# Substitutions in a nanobody against a DsrE family protein

The target is a DsrE family protein from Lactobacillaceae: METKILLHVDQLDRIGEMTSNLTNLLNYRANHPDDHLAVIVVLNGDAIMATLTPSFREQVATFLQAPDVAFHACHNSLNSHGINPNQLQSGVEVVEAGVVDLAIQQDRGFRYIKP

The starting nanobody, numbered sequentially along its chain: QVQLQESGGGLVAAGGSLRLSCAASGNISSIVFTGWYRQAPGKERELVASITSSGKINYADSVKGRFTISRDNAKNTVYLAMASLKPEDTAVYYCAAATDPYLGALRNRPEYLDYWGQGTQVTVSS

The predicted pose of the binder on its target:
């Protein structure tokens, strides 16, 4: 079975739930080795501010060790919050517009989940 | 619109080293992902190592600690340094690239890669 998950996080106080969901998905993958998983996390809105915190950076570095996990930061949200893309940790990808990313991924069969 | 050319393959004794090069030309500013894949006779093409424009590097478990991927932006070239080579590493090695910035977690899958080189043979003798 293949499962494509799109986690949309646009609020700072939902980062903890994002982390919980990712941990659960990776544990599920570990317990079901015949299943294929692809996870894209899209960060926009005020949640983009989390990308500057040490706690977030440590957790994301761990999640990015999985080849089936990707993090997308909305460029427009970075600009609105005065964050230069080069401040982002290695492995976080910048996409032009988070809402466009969400639409594209759903067209590609990713299931939308807002933690 | 992107062309990829591999070089650096050859015959090497077990325990030896090689460095593969993947030179890109054409619309190279659009490349967001470059990967090395290999295909041994009778087997499916498998990911060896990859690097994204954001600096995310992944390795296949079978090559971790022995292979290193790197990028030289001035030369538009991605390298695969291979050390401690084993006969099991014998394969045709392919460079592939993607230009779709929205691929995310799908970019490690060969069916989503837009551009492929012709391949370079690596043969490791025991």
């Amino acid at each position: 079975m293949e499962t494509k998950i799109l986690l949309h996080v646009d609020q700072l106080d939902r980062i903890g739930e994002m982390t919980s969901n990712l941990t659960n998905l990776l544990n599920y993958r570990a317990n079901h080795p015949d299943d294929h998983l692809a996870v894209i996390v899209v960060l926009n809105g005020d949640a983009i501010m989390a990308t500057l915190t040490p706690s977030f950076r440590e957790q994301v570095a761990t999640f990015l060790q999985a080849p089936d996990v990707a993090f997308h930061a909305c460029h427009n949200s970075l600009n609105s919050h005065g964050i230069n893309p080069n401040q982002l940790q290695s492995g976080v990808e910048v996409v032009e517009a988070g809402v466009v990313d969400l639409a594209i991924q759903q067209d590609r069969g990713f299931r939308y989940i807002k933690p | 619109q992107v062309q990829l050319q591999e070089s650096g393959g050859g015959l090497v004794a077990a325990g030896g080293s090689l460095r593969l090069s993947c030179a890109a030309s054409g619309n190279i500013s659009s490349i967001v992902f470059t990967g090395w894949y290999r295909q041994a006779p009778g087997k499916e093409r498998e990911l060896v190592a990859s690097i994204t424009s954001s600096g995310k590097i992944n390795y296949a478990d079978s090559v971790k600690g022995r292979f290193t991927i790197s990028r030289d932006n001035a030369k538009n070239t991605v390298y695969l340094a291979m050390a401690s080579l084993k006969p099991e590493d014998t394969a045709v090695y392919y460079c592939a690239a993607a230009t779709d910035p929205y691929l995310g977690a799908l970019r490690n899958r060969p069916e989503y890669l837009d551009y492929w080189g012709q391949g370079t043979q690596v043969t490791v003798s025991s």

All structures and binding outcomes here come from computation, and none has been measured.

## Y102N+A105N+Y112E

Binder Tyr102 rests against target Val95, Asp101 and Ile104, its backbone hydrogen-bonding to Gln105 and Arg108. Binder Ala105 meets target Ala38 and Asp68, while binder Tyr112 grazes target Lys4. Can more polar residues serve in these CDR3 positions?

The variant is predicted to destabilize the complex greatly, and no reliable pose emerges. Lost nonpolar packing is a plausible cause.

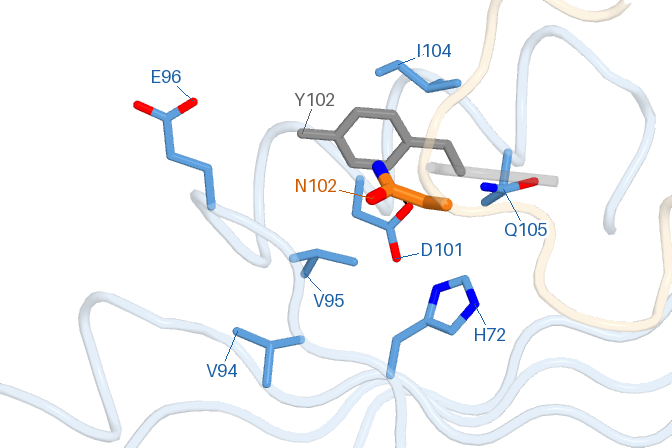
Y102N near target Val95, Asp101 and Ile104, with the old side chain gray, the new one orange and target residues blue. These views use one predicted model apiece and draw its polar contacts as dashes; the discussion ignores those that don't recur across predictions.

## T52I+Y102F+A105I+R107G

Binder Thr52 brushes target Glu93, with which binder Arg107 forms a salt bridge. What if that arginine goes and the other three positions become more hydrophobic?

Strong destabilization is predicted, with no dependable placement. Phenylalanine keeps the ring, so the missing charge or crowding at 105 may matter more.

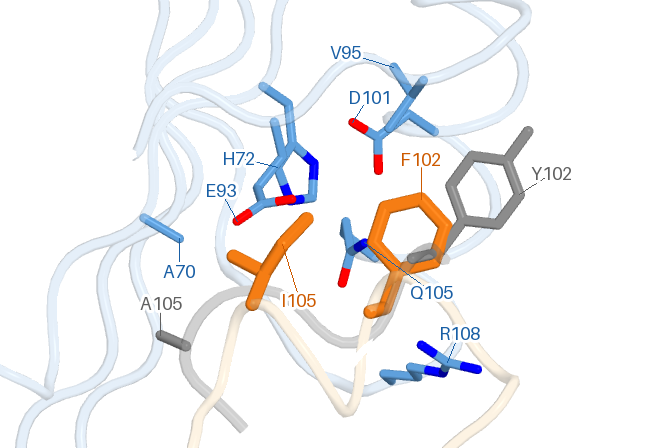
Y102F+A105I overlaid on the parent's pose, near target Ala70, Val95 and Asp101.

## S53K+D100L+G104A+L106N

Binder Ser53 has no steady partner, and Gly104 skims target Ile40, Ala70 and His72. Binder Asp100 pairs with target Arg108, and binder Leu106 leans on target Phe110. How do four substitutions here fare?

They are predicted to destabilize the complex severely. The pose is uncertain, but giving up both a salt bridge and a hydrophobic contact is probably costly.

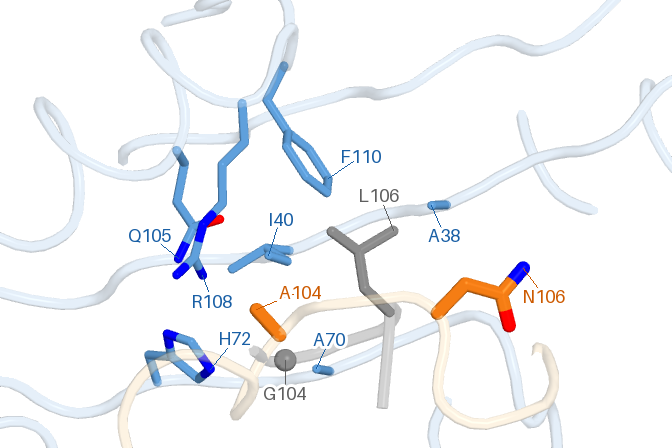
G104A+L106N overlaid on the parent's pose, near target Ile40, His72 and Phe110.

## A105M

What does methionine alone do where binder Ala105 meets target Ala38 and Asp68?

This single substitution is predicted to destabilize the complex greatly, leaving no trustworthy pose. The site probably lacks room for a long side chain.

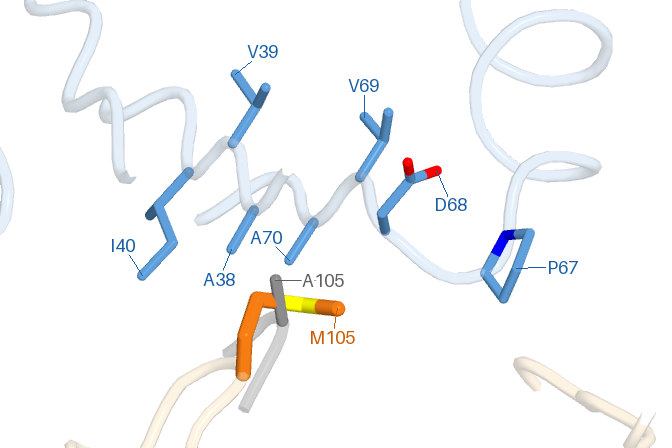
A105M near target Ala38, Ile40 and Asp68.

## K56S+Y102D+L106F

In CDR2, binder Lys56 hydrogen-bonds to the target backbone at Leu64, Ala66 and Val69 and lies against Leu64 and Gly91. What follows from shortening it while replacing the binder's packing residues Tyr102 and Leu106?

A large loss of stability is predicted, without a settled pose. Serine probably cannot reach those carbonyls, and aspartate may repel target Asp101.

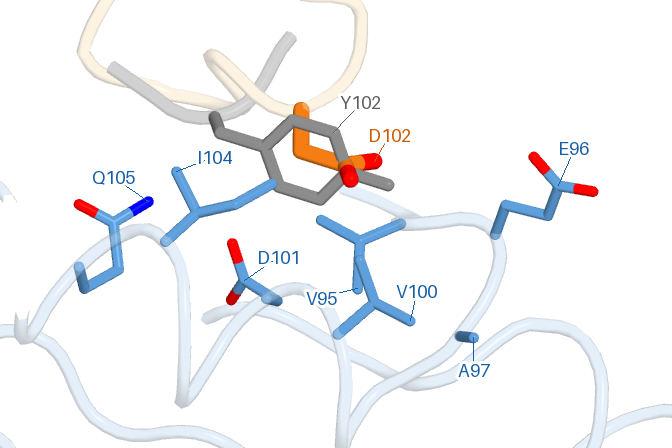
Y102D near target Val95, Asp101 and Ile104.

## K56S+N58S+Y102D+A105S

Suppose K56S+Y102D comes instead with serines at binder Ala105 and Asn58, the latter resting on target Pro67. What changes?

Again the variant is predicted to be far less stable in complex than the parent, and it cannot be placed reliably. The two shared substitutions are suspects, though neither is isolated.

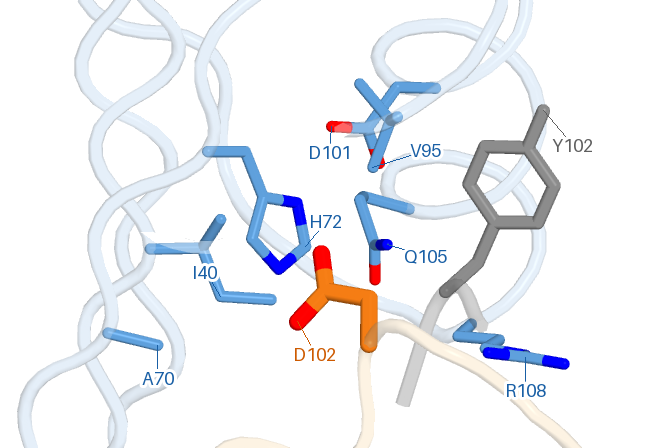
Y102D overlaid on the parent's pose, near target His72, Val95 and Asp101.

## T52N+K56V+G104Y

Binder Thr52 and Gly104 touch the target only lightly, whereas Lys56 bonds to its backbone. Can all three be exchanged?

The predicted destabilization is large, and no clear pose forms. Valine's side chain cannot donate hydrogen bonds, and tyrosine may not fit where glycine sits.

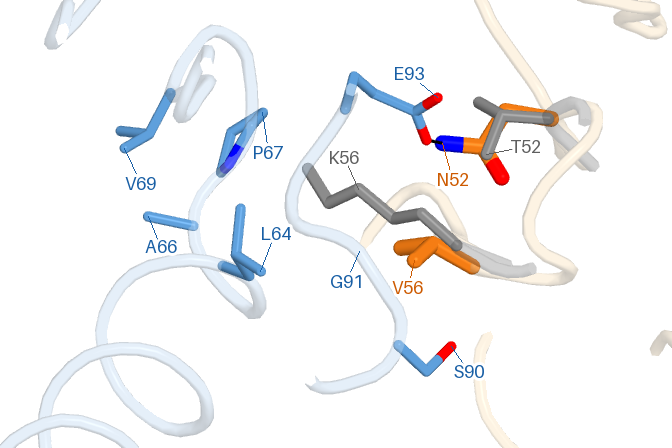
K56V+T52N near target Leu64, Val69 and Glu93.

## S54Y+R109N+Y112H

Binder Ser54 shares a backbone hydrogen bond with target Gly91 and contacts Glu93. Binder Arg109 forms a salt bridge with target Glu2, and binder Tyr112 grazes target Lys4. What does replacing them do?

It is predicted to destabilize the complex sharply. With no credible pose, contacts cannot tell us why.

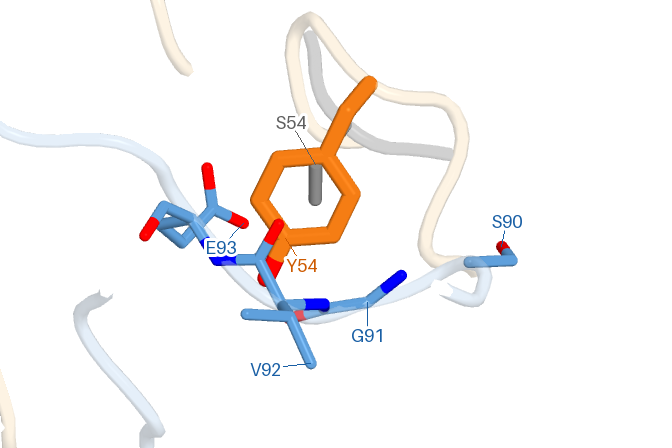
S54Y overlaid on the parent's pose, near target Gly91 and Glu93.

## T52I+S54T+P101T+Y102S

Binder Pro101, next to Tyr102, skims target His72 and Val95, while binder Thr52 and Ser54 adjoin target Glu93. What if both pairs change?

The complex is predicted to be much less stable, its arrangement unresolved. Losing the aromatic ring and proline's rigidity could both contribute.

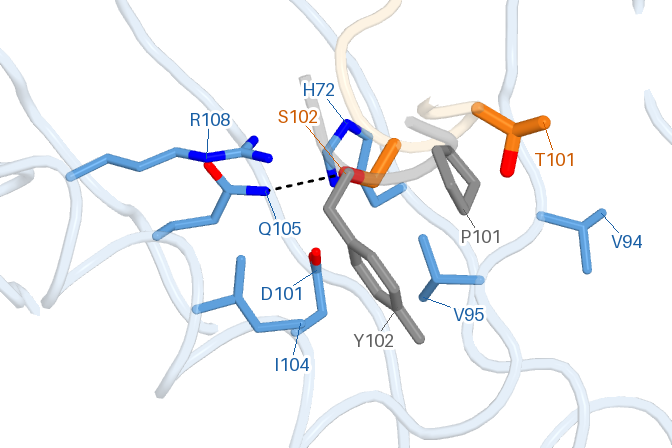
Y102S+P101T near target His72, Val95 and Ile104.

## D100F+L103E+L106K+R109Y

Binder Asp100 and Arg109 make salt bridges, Leu106 meets target Phe110, and binder Leu103 brushes target Ile40 and Arg108. Can CDR3 redistribute its charges?

The variant is predicted to destabilize the complex, and it docks differently. Binder Phe100 lies against target Ala38, Ile40, Asp68, Ala70 and Phe110, and binder Lys106 pairs with target Asp68. Binder Glu103 and Tyr109 touch little or nothing. The new contacts apparently do not repay those lost.

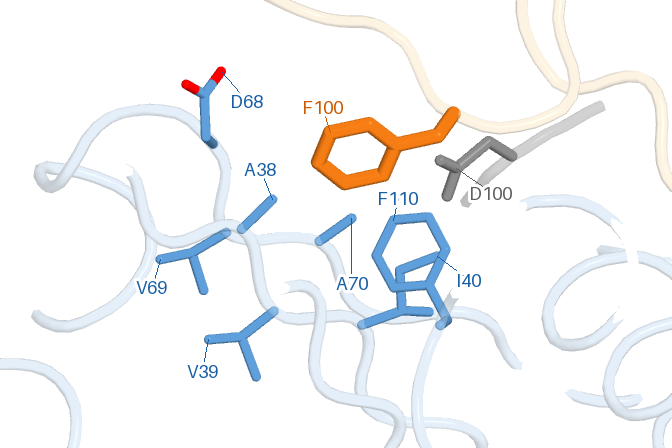
D100F near target Ala38, Ile40 and Phe110, with the parent overlaid on the new pose.

## G55W+K56M+R109I

Binder Gly55 bonds through its backbone to target Ser90. What if it turns hydrophobic, along with the binder's charged contacts Lys56 and Arg109?

Destabilization is predicted, despite some new contacts elsewhere. Binder Trp55 only grazes target Ser90, and binder Ile109 rests on target Glu2. Binder Met56 keeps lysine's packing but loses its hydrogen bonds, a likely part of the cost.

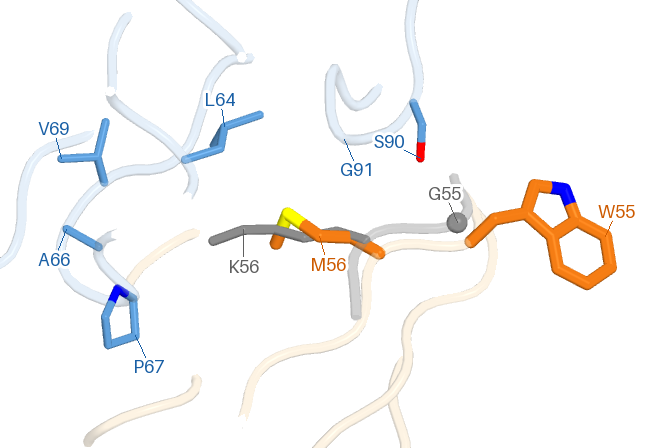
K56M+G55W near target Leu64, Ser90 and Gly91.

## S53Y+G55A+L103Q

Binder Ser53 and Leu103 make little contact, while Gly55 bonds to target Ser90. How does the interface respond when these change?

The variant is predicted to destabilize the complex. Binder Tyr53 gains packing with target Glu93 and a bond to the Val94 backbone, and binder Gln103 stays peripheral. The bond to target Ser90 disappears, but the contacts do not clearly explain the result.

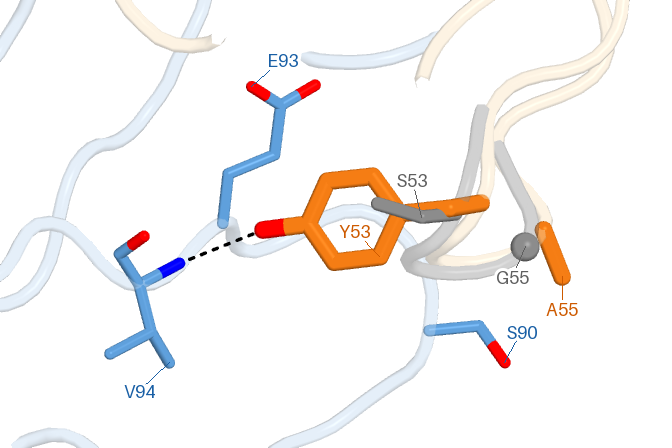
S53Y+G55A near target Ser90, Glu93 and Val94.

## S54N

The parent is still the starting nanobody, with Ser54 against target Gly91 and Glu93. Does asparagine suit this spot?

It is predicted to destabilize the complex. Binder Asn54 trades those contacts for hydrogen bonds with target Ser90 and Val92, suggesting that backbone pairing with Gly91 is worth more.

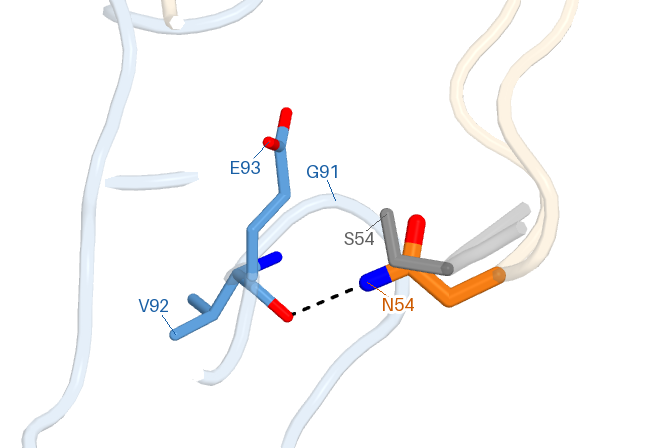
S54N near target Gly91, Val92 and Glu93.

## S54R+G55L+K56R+N108A

Binder residues 54 to 56 engage the target around Gly91 and Leu64, and binder Asn108 bonds to the backbone of target Pro67. What if the first three grow and the fourth shrinks?

Together they are predicted to stabilize the complex, and this variant becomes the parent. Binder Arg54 keeps the pairing with target Gly91 and adds bonds to the backbone of Pro85, Leu88 and Val92. Binder Arg56 preserves lysine's contacts, while Leu55 and Ala108 lose their hydrogen bonds. The reach of Arg54 is a plausible benefit, though it is not tested alone.

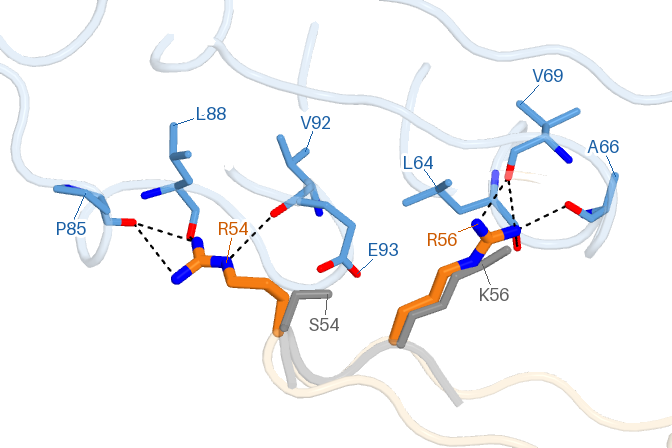
K56R+S54R near target Leu64, Val69, Pro85, Leu88 and Val92.

## R54S+Y102L+R107S

In this parent, binder Arg107 only skims target Pro67, Val69 and Ala70. What if it and the backbone-bonding Arg54 become serines, while leucine replaces binder Tyr102 against target Val95?

Severe destabilization is predicted, with no reliable pose. Weakening both loops' contacts at once may be responsible.

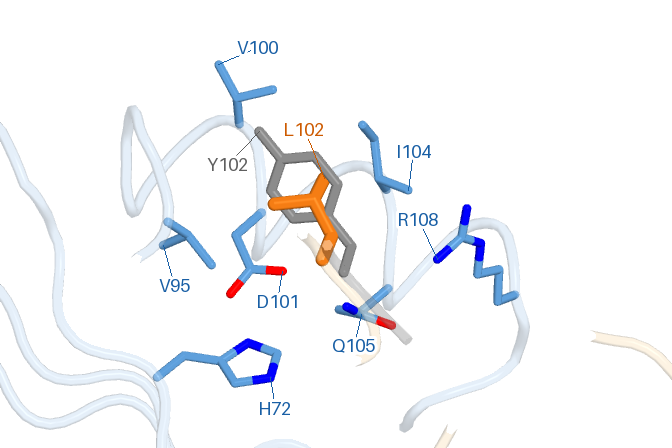
Y102L near target Val95, Asp101 and Ile104.

## R56K

Binder Arg56 bonds to the target backbone at Leu64, Ala66 and Val69. Does returning to lysine matter?

The substitution is predicted to stabilize the complex and is carried forward. Lysine has the same partners, so contacts alone do not explain the gain; its smaller charged tip may fit better.

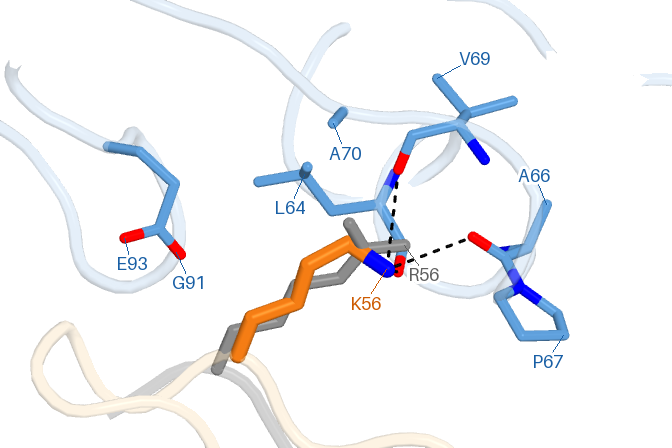
R56K near target Leu64, Ala66 and Val69.

## A105P+A108N+R109I

Binder Ala105 now meets target Ala38, Asp68 and Val69, binder Ala108 grazes target Pro67, and binder Arg109 pairs with target Glu2. What comes of changing all three?

The variant is predicted to stabilize the complex and becomes the parent. Binder Pro105 nestles against target Ala38, Ile40 and Asp68, and binder Asn108 regains its bond to target Pro67. Binder Ile109 gives up the salt bridge. Compact packing, a stiffer loop and the restored bond may together outweigh that loss.

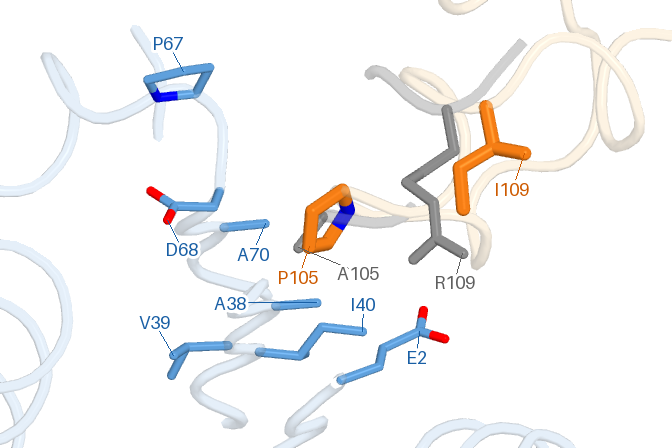
A105P+R109I near target Glu2, Ala38, Ile40 and Asp68.

## R54Y

Binder Arg54 now bonds to the target backbone at Pro85, Leu88, Gln89, Gly91 and Val92. What happens with tyrosine?

Predicted stability is about unchanged, and the parent stays. Binder Tyr54 keeps only the backbone bond with target Gly91 but lies along Val92, Glu93 and Val94. Packing seems to compensate for the lost bonds.

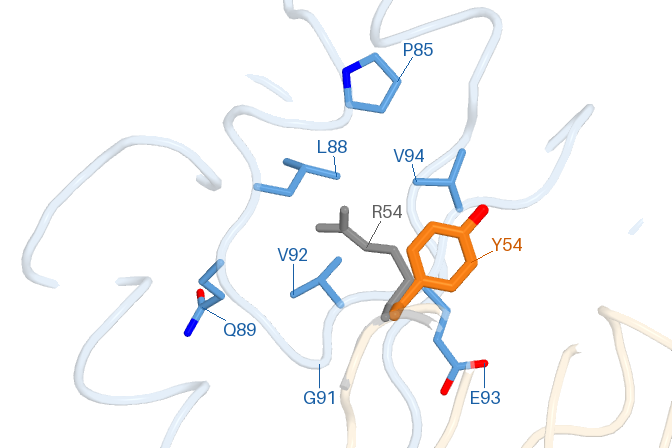
R54Y near target Gly91, Val92, Glu93 and Val94.

## What the target asks of a binder

The best design carries S54R+G55L+A105P+R109I and is predicted to form a far more stable complex than the starting nanobody: QVQLQESGGGLVAAGGSLRLSCAASGNISSIVFTGWYRQAPGKERELVASITSRLKINYADSVKGRFTISRDNAKNTVYLAMASLKPEDTAVYYCAAATDPYLGPLRNIPEYLDYWGQGTQVTVSS

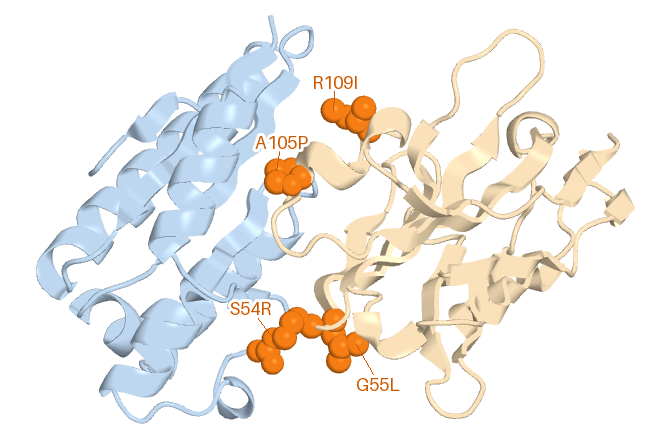
The final complex, with the target pale blue, the binder pale orange and side chains that differ from the start as orange spheres.

In CDR2, the predictions favor hydrogen bonds to exposed target backbone. Binder position 56 does best with lysine, supported by Asn58. Position 54 accepts arginine or tyrosine, both of which preserve backbone pairing with target Gly91.

In CDR3, the favored designs keep nonpolar packing: binder Tyr102 on target Val95 and Ile104, binder Leu106 on target Phe110, and a compact proline or alanine at binder position 105. Binder Asp100 and Arg107 supply charges opposite target Arg108 and Glu93, and binder Asn108 bonds to the target backbone. The salt bridge to target Glu2 appears dispensable.

The predictions argue most directly against methionine at binder position 105 and asparagine at 54. Less directly, because the substitutions come in groups, they warn against removing the tyrosine at 102, enlarging Gly104 or taking the positive charge from 56.